The target was an RlpA-like protein double-psi beta-barrel domain-containing protein from Actinomycetes.

Target sequence: MKRLRTALPVTALTLAVVLGTAGPSNAATTYETEVTAFAAGDNDPVGGAIAYPGGAPRHSTAGGVGTYDDPITVAAYAPALPVGTRIYLSYVKKYFIMEDLCGACRDDWNGSGTRRVDIWIGYYEGTSAELCENRLTLASTSMVVDPDRGLPVDTTPLLGPNGCYL

Starting nanobody, numbered sequentially along the chain: ELQLVESGGGLVQAGGSLTVSCAASGRTFSIFYMAWSRQAPGKERELVAGIRFTGITTYADTVKGRFTISRDNAKNTLYLQMNSLKPEDTAMYYCAAVFRKRSYGLDGLRYWGQGTQVTVSG

All structures and binding changes described here were computed by a predictive model rather than measured.

## Variant 1: K101Q

The substitution K101Q, in the binder's CDR3, was predicted to be damaging. Lys101 had rested against the target's Phe38 and Cys102, hydrogen-bonded to Asn43 and formed a salt bridge with Asp100, while its backbone paired with target Gly103 and Ala104. The variant could not be placed reliably on the target. Glutamine can donate hydrogen bonds but has no charge, so losing the salt bridge probably contributed. The starting sequence remained the working design.

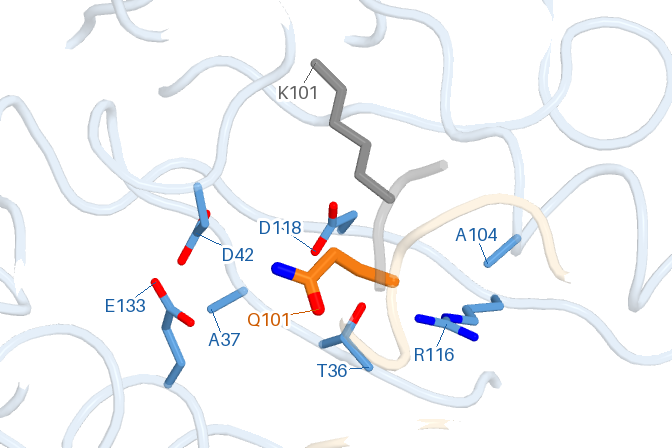
K101Q is shown with the old side chain in gray, the new one in orange and target residues, including Asp42, Ala104 and Asp118, in blue. Each close-up shows one of several predicted models, with close polar atoms joined by dashes; the text follows the consensus of the predictions, so the two can differ.

## Variant 2: I31Q, T54L and S103Y

Combining I31Q, T54L and S103Y decreased predicted affinity. In CDR1, Ile31 had leaned on target Glu130; in CDR2, Thr54 had only grazed target Glu34; and in CDR3, Ser103 had hydrogen-bonded to target Arg106 and Asp107. Tyrosine may have been too bulky beside that last pair, but no dependable structure emerged, and the three effects could not be separated.

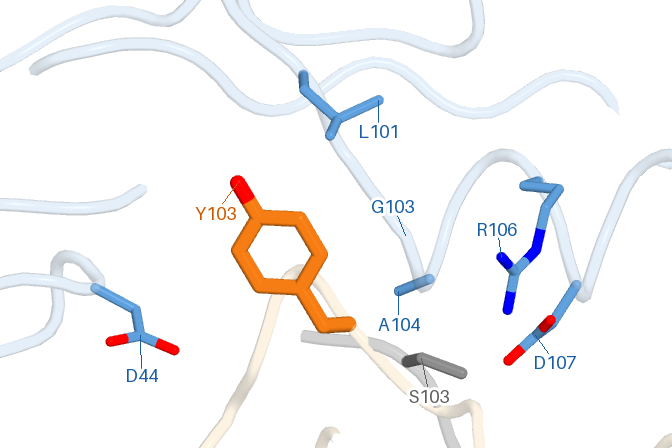
S103Y is shown beside target Gly103, Ala104, Arg106 and Asp107.

## Variant 3: F53N, F99G and R100P

Together, F53N, F99G and R100P were predicted to be damaging. Binder Phe53 had covered target Thr36, Arg116 and Thr137, and binder Phe99 had lain against target Asp42. Binder Arg100 had touched the target's Thr36 and Glu133 and hydrogen-bonded to its Arg116, Asn134 and Thr137. With several large side chains replaced and the binding mode unresolved, no single substitution could be blamed.

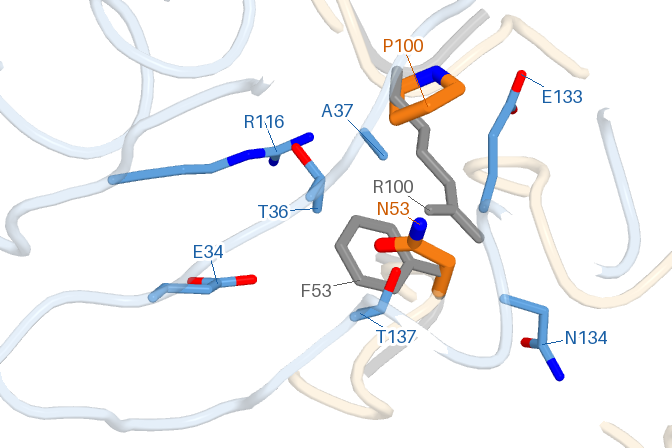
R100P and F53N are shown with target Thr36, Arg116, Glu133, Asn134 and Thr137.

## Variant 4: R100L

R100L was predicted to be tolerated, with essentially no change in binding. Leucine kept this CDR3 position's packing against target Thr36 and its backbone hydrogen bond to target Arg116, but gave up the contacts with Glu133, Asn134 and Thr137. Elsewhere, binder Ile31 met target Asn134 and binder Tyr104 bonded to target Asp108. The arginine's polar tip thus appeared dispensable, or at least replaceable by other contacts. The substitution was not carried forward.

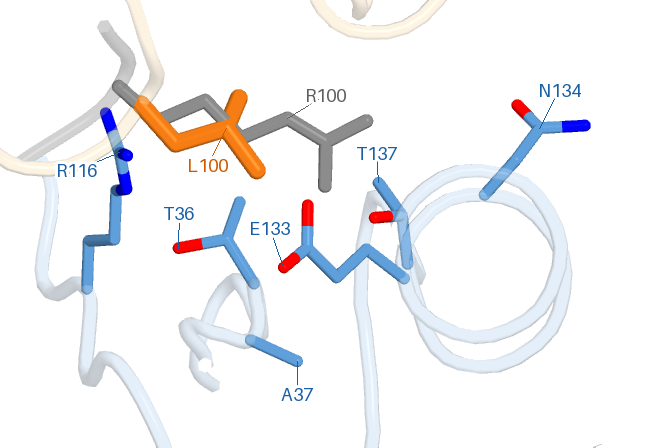
R100L is shown among target Thr36, Arg116, Glu133, Asn134 and Thr137.

## Variant 5: Y104N

Predicted affinity decreased with Y104N. In CDR3, Tyr104 had lain against Ala104 and Asp107 of a target helix, with hydrogen bonds to target Arg116 and, through its backbone, Asp107. The variant's placement was uncertain, but the short asparagine probably could not reproduce the ring's packing surface or reach.

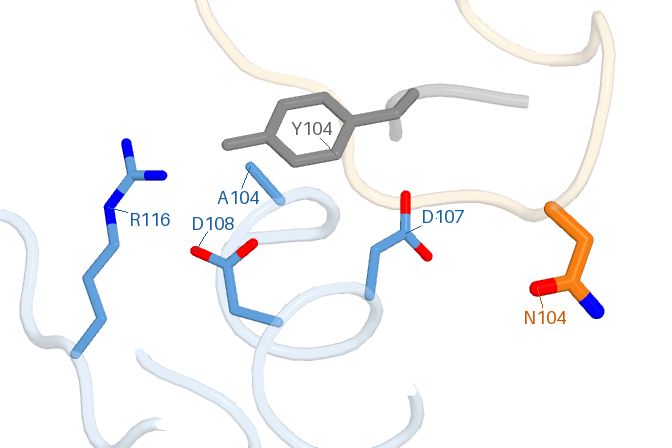
Y104N is overlaid on the earlier design's pose, beside target Ala104, Asp107, Asp108 and Arg116.

## Variant 6: F53N, R102M and G105L

With F53N, R102M and G105L, predicted affinity increased greatly, and this variant became the working design. Binder Met102 lost the arginine's salt bridge to target Asp44, but lay along both Asn43 and Asp44 of that loop and kept the backbone bond to target Ala104. Binder Leu105 pressed against target Asp107, which glycine had scarcely reached. Binder Asn53 surrendered the phenylalanine's packing and only brushed target Asn134.

Nearby, binder Lys101 gained contact with target Asp118, and binder Tyr104 traded its hydrogen bond to target Arg116 for one to the Asp108 backbone. A closer fit of CDR3 may explain the gain, although no substitution was isolated.

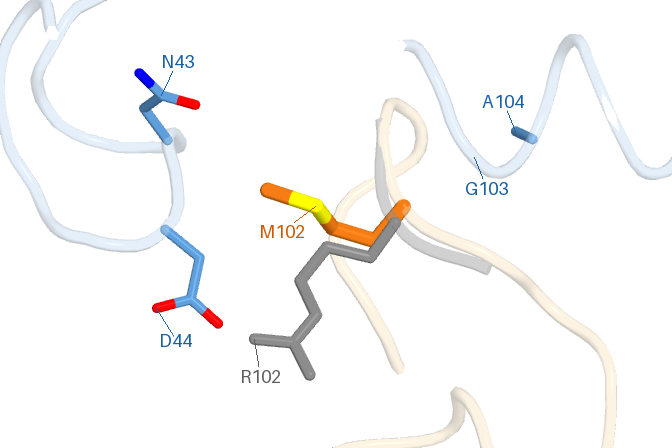
R102M is shown with target Asn43, Asp44, Gly103 and Ala104.

## Variant 7: R27H

In CDR1, R27H was predicted to be damaging. The salt bridge from Arg27 to target Glu130 became a hydrogen bond, and binder Ser103 lost its packing against target Gly103. Histidine is shorter than arginine and mostly neutral, which probably made it a poorer partner for the carboxylate.

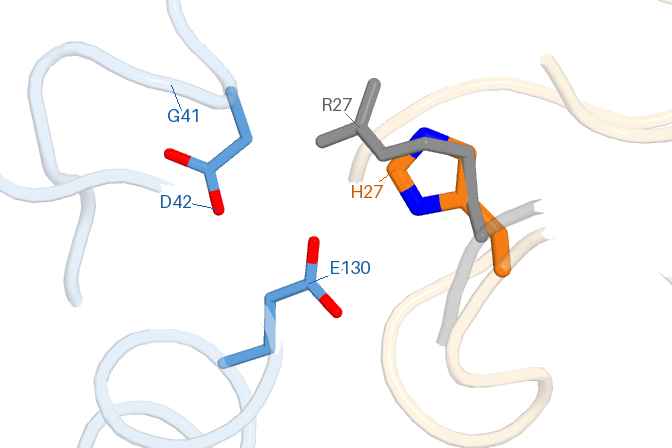
R27H is shown near target Gly41, Asp42 and Glu130.

## Variant 8: K101Y

K101Y caused a large decrease in predicted affinity. Tyrosine preserved the backbone pairing with target Gly103 and Ala104 and hydrogen-bonded to the main chain of the target's Asp42–Asp44 loop. However, the salt bridge to target Asp100 disappeared, as did packing against Phe38, Cys102 and Asp118. Binder Met102 also lost its backbone bond to target Ala104. The new hydrogen bonds apparently could not compensate for the lysine's charge and fit.

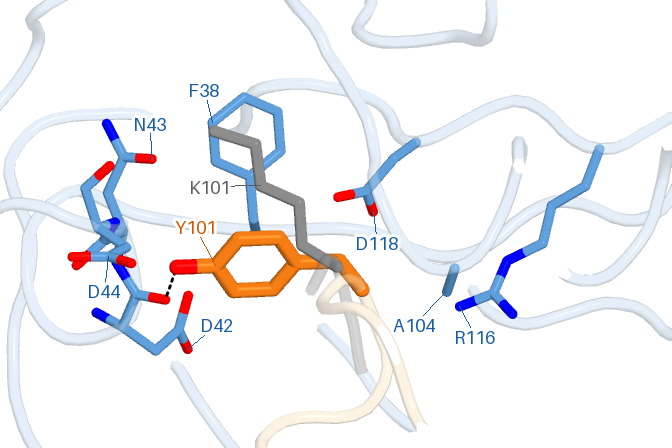
K101Y is shown with target Phe38, Asp42, Asn43, Asp44 and Asp118.

## Variant 9: T28L, K101V and Y104V

The combination of T28L, K101V and Y104V was predicted to be severely damaging, and it yielded no reliable complex. Leucine removed the hydroxyl of binder Thr28, a hydrogen-bond partner of target Glu130. The valines removed the charge that had paired with target Asp100 and the ring that had met target Ala104, Asp107 and Asp108. Earlier single substitutions made both CDR3 changes plausible causes, while the effect of T28L stayed unknown.

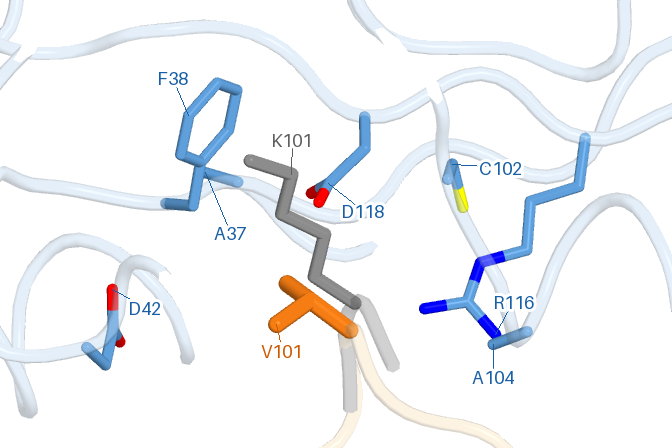
K101V is shown among target Phe38, Asp42, Cys102 and Asp118.

## Variant 10: S103M

Predicted affinity decreased sharply with S103M. Binder Ser103 had sat against target Gly103 and hydrogen-bonded to Asp107 in the same helix. No trustworthy arrangement was found for the variant. Methionine lacks the hydroxyl and needs more room, and either difference could have disturbed this close approach.

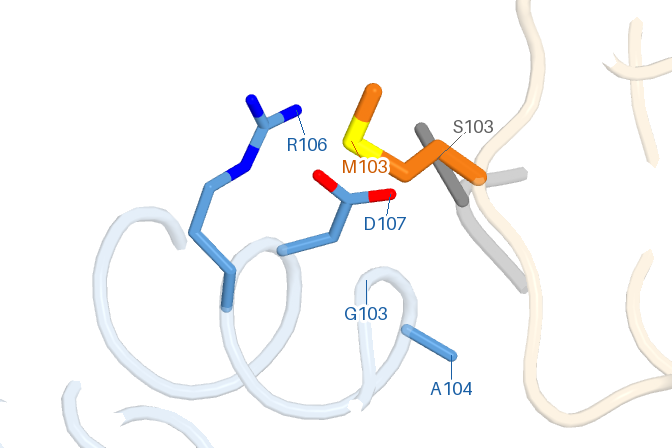
S103M is shown beside target Gly103, Ala104, Arg106 and Asp107.

## Variant 11: Y104D

Y104D was predicted to be highly damaging. In the working design, Tyr104 had packed along target Ala104, Asp107 and Asp108 and hydrogen-bonded to both aspartates. The new contacts could not be established. Like asparagine, aspartate removed the ring, and its negative charge may also have been repelled by this acidic patch.

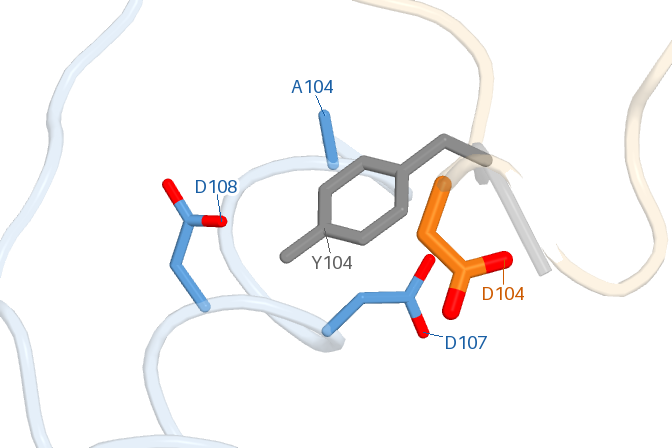
Y104D is shown with target Ala104, Asp107 and Asp108.

## Variant 12: R100P

On its own, R100P was predicted to be advantageous, and it joined the working design. Proline kept the backbone hydrogen bond to target Arg116 and settled against target Thr36, while the arginine's salt bridge to Glu133 and hydrogen bond to Asn134 were lost. Binder Thr54 gained contact with target Ala139, and binder Arg110 lost a salt bridge to target Asp44.

These contacts alone did not explain the gain; proline may have stiffened CDR3 in a suitable shape. With both F53N and R100P now accommodated, F99G became the likeliest problem in variant 3, although the surrounding sequence differed.

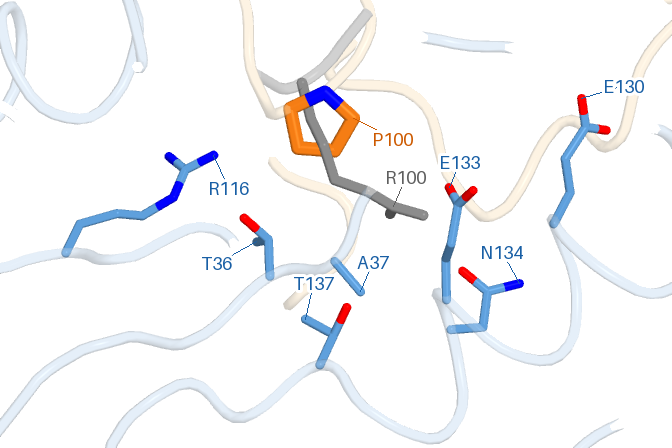
R100P is shown among target Thr36, Arg116, Glu133 and Asn134.

## Variant 13: N53D, K101G and S103H

Introducing N53D, K101G and S103H greatly decreased predicted affinity and left the binding geometry uncertain. Binder Asn53 had made only glancing contact with target Thr137. Glycine deleted the whole side chain that had reached target Phe38, Asp100 and Asp118, and histidine replaced the serine bonded to target Asp107. Either CDR3 substitution might have sufficed, given the earlier results at those positions.

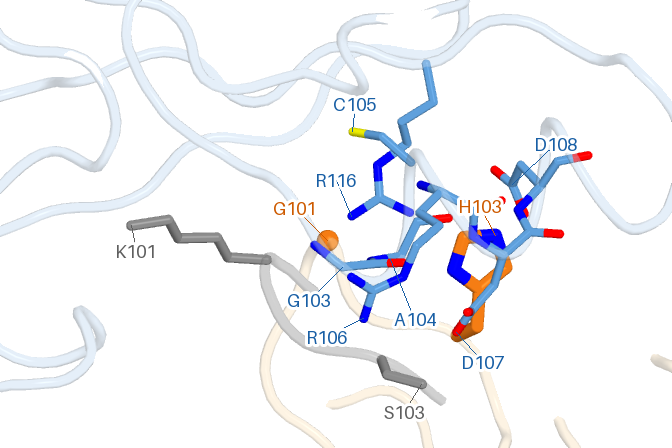
K101G and S103H are overlaid on the earlier design's pose, near target Gly103, Ala104, Arg106, Asp107 and Arg116.

## Variant 14: S103M

S103M, now made in the working design containing Pro100, was again predicted to be severely damaging. It removed the hydroxyl that had bonded to target Asp107, and no convincing complex resulted. The preference for serine over methionine therefore held with either arginine or proline at binder position 100.

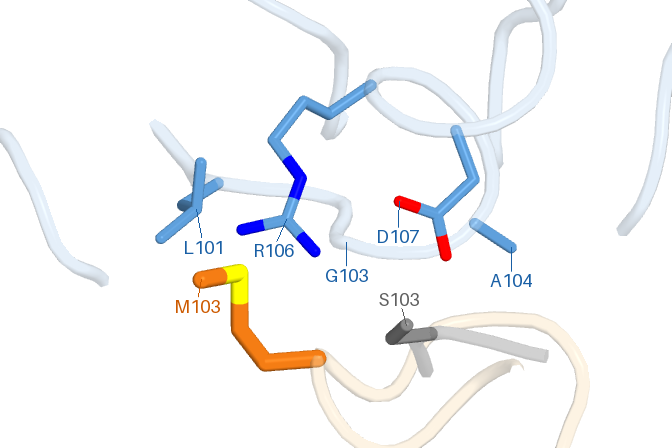
S103M is shown with target Leu101, Gly103, Ala104, Arg106 and Asp107.

## Variant 15: I31H

Predicted affinity increased with I31H, which was carried into the working design. Binder Ile31 had simply rested on target Glu130. Histidine packed against target Glu130 and Glu133 and hydrogen-bonded to Asp42, Glu133, Asn134 and the Glu130 backbone. Its ring can both donate and accept hydrogen bonds, which probably suited this polar site better than a hydrocarbon did. Binder Thr28 and Asn53 also gained hydrogen bonds to target Thr127 and Asn134, respectively, while binder Thr54 and Pro100 lost their packing.

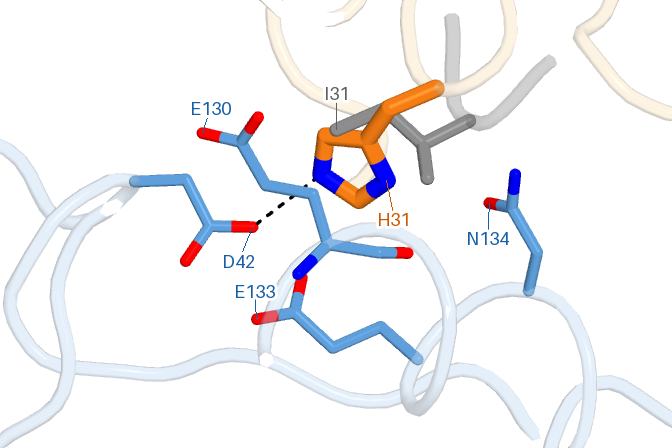
I31H is shown among target Asp42, Glu130, Glu133 and Asn134.

## Variant 16: H31R, R52I and S103N

H31R, R52I and S103N were together predicted to be strongly damaging. Arginine replaced the histidine bonded around target Glu133, and asparagine enlarged the side chain facing target Asp107. In CDR2, Arg52 had formed salt bridges with target Glu34 and Asp108, despite lying near the positive Arg116; isoleucine could form neither. Without a credible structure, the loss could not be apportioned.

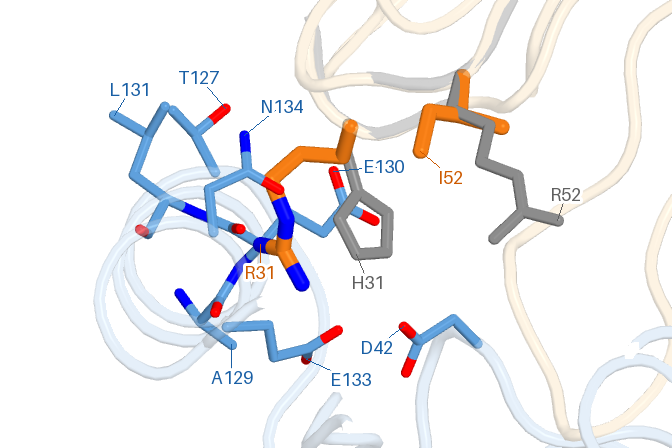
H31R and R52I are overlaid on the earlier design's pose, with target Asp42, Glu130, Glu133 and Asn134.

## Variant 17: H31G, P100Y and K101V

A large decrease in predicted affinity followed H31G, P100Y and K101V. The binder lost the histidine ring that had engaged target Glu130 and its neighbors, the proline beside target Arg116, and the lysine paired with target Asp100. The variant had no well-defined placement, and any of these losses could have contributed.

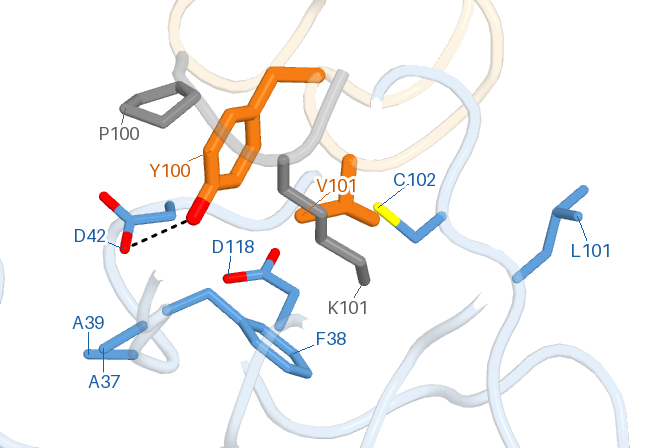
K101V and P100Y are shown near target Phe38, Asp42, Cys102 and Asp118.

## Variant 18: Y33F, R52K and S103F

The variant carrying Y33F, R52K and S103F was predicted to be very damaging. The phenylalanines removed hydroxyls through which binder Tyr33 had bonded to target Arg116 and binder Ser103 to target Asp107. Lysine kept the charge facing target Glu34 and Asp108 but altered its geometry. The complex was too uncertain to interpret. S103F was a reasonable suspect in light of S103M, but it was not tested alone.

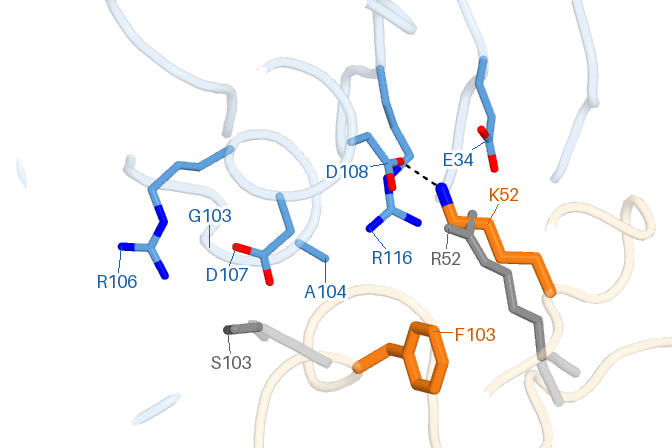
R52K and S103F are shown with target Glu34, Gly103, Asp107, Asp108 and Arg116.

## The resulting design and the target's preferences

Variant 15 was the best design overall. It carried I31H, F53N, R100P, R102M and G105L, and its predicted affinity was far higher than that of the starting nanobody.

Final sequence: ELQLVESGGGLVQAGGSLTVSCAASGRTFSHFYMAWSRQAPGKERELVAGIRNTGITTYADTVKGRFTISRDNAKNTLYLQMNSLKPEDTAMYYCAAVFPKMSYLLDGLRYWGQGTQVTVSG

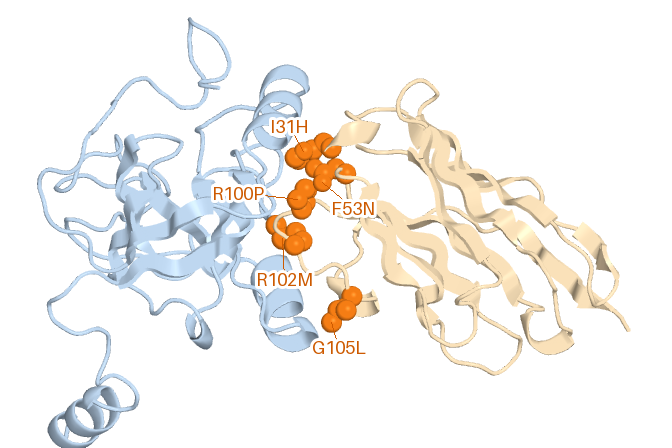
The whole final complex is shown with the target in pale blue, the binder in pale orange and the side chains that differ from the start as orange spheres.

The predictions favored a CDR3 built around Lys101, Ser103 and Tyr104. These supplied a long, positive side chain reaching target Asp100, a small hydroxyl beside target Asp107, and an aromatic ring along the target helix bearing Ala104 and Asp108. At binder position 100, arginine was unnecessary: leucine was tolerated and proline was preferred. The hydrophobic binder residues Met102 and Leu105 were favored along with Asn53, though only as a group.

In CDR1, the predictions favored polar partners for the acidic target helix around Glu130, with a positive arginine at position 27 and a hydrogen-bonding histidine at 31. Binder Thr28, Tyr33, Arg52 and Phe99 also made contacts in the confidently modeled final interface, but none was varied alone.

The changes to avoid, according to these predictions, were replacing the binder's Lys101, enlarging its Ser103, exchanging its Tyr104 for a short or acidic residue, and weakening the positive charge at its position 27.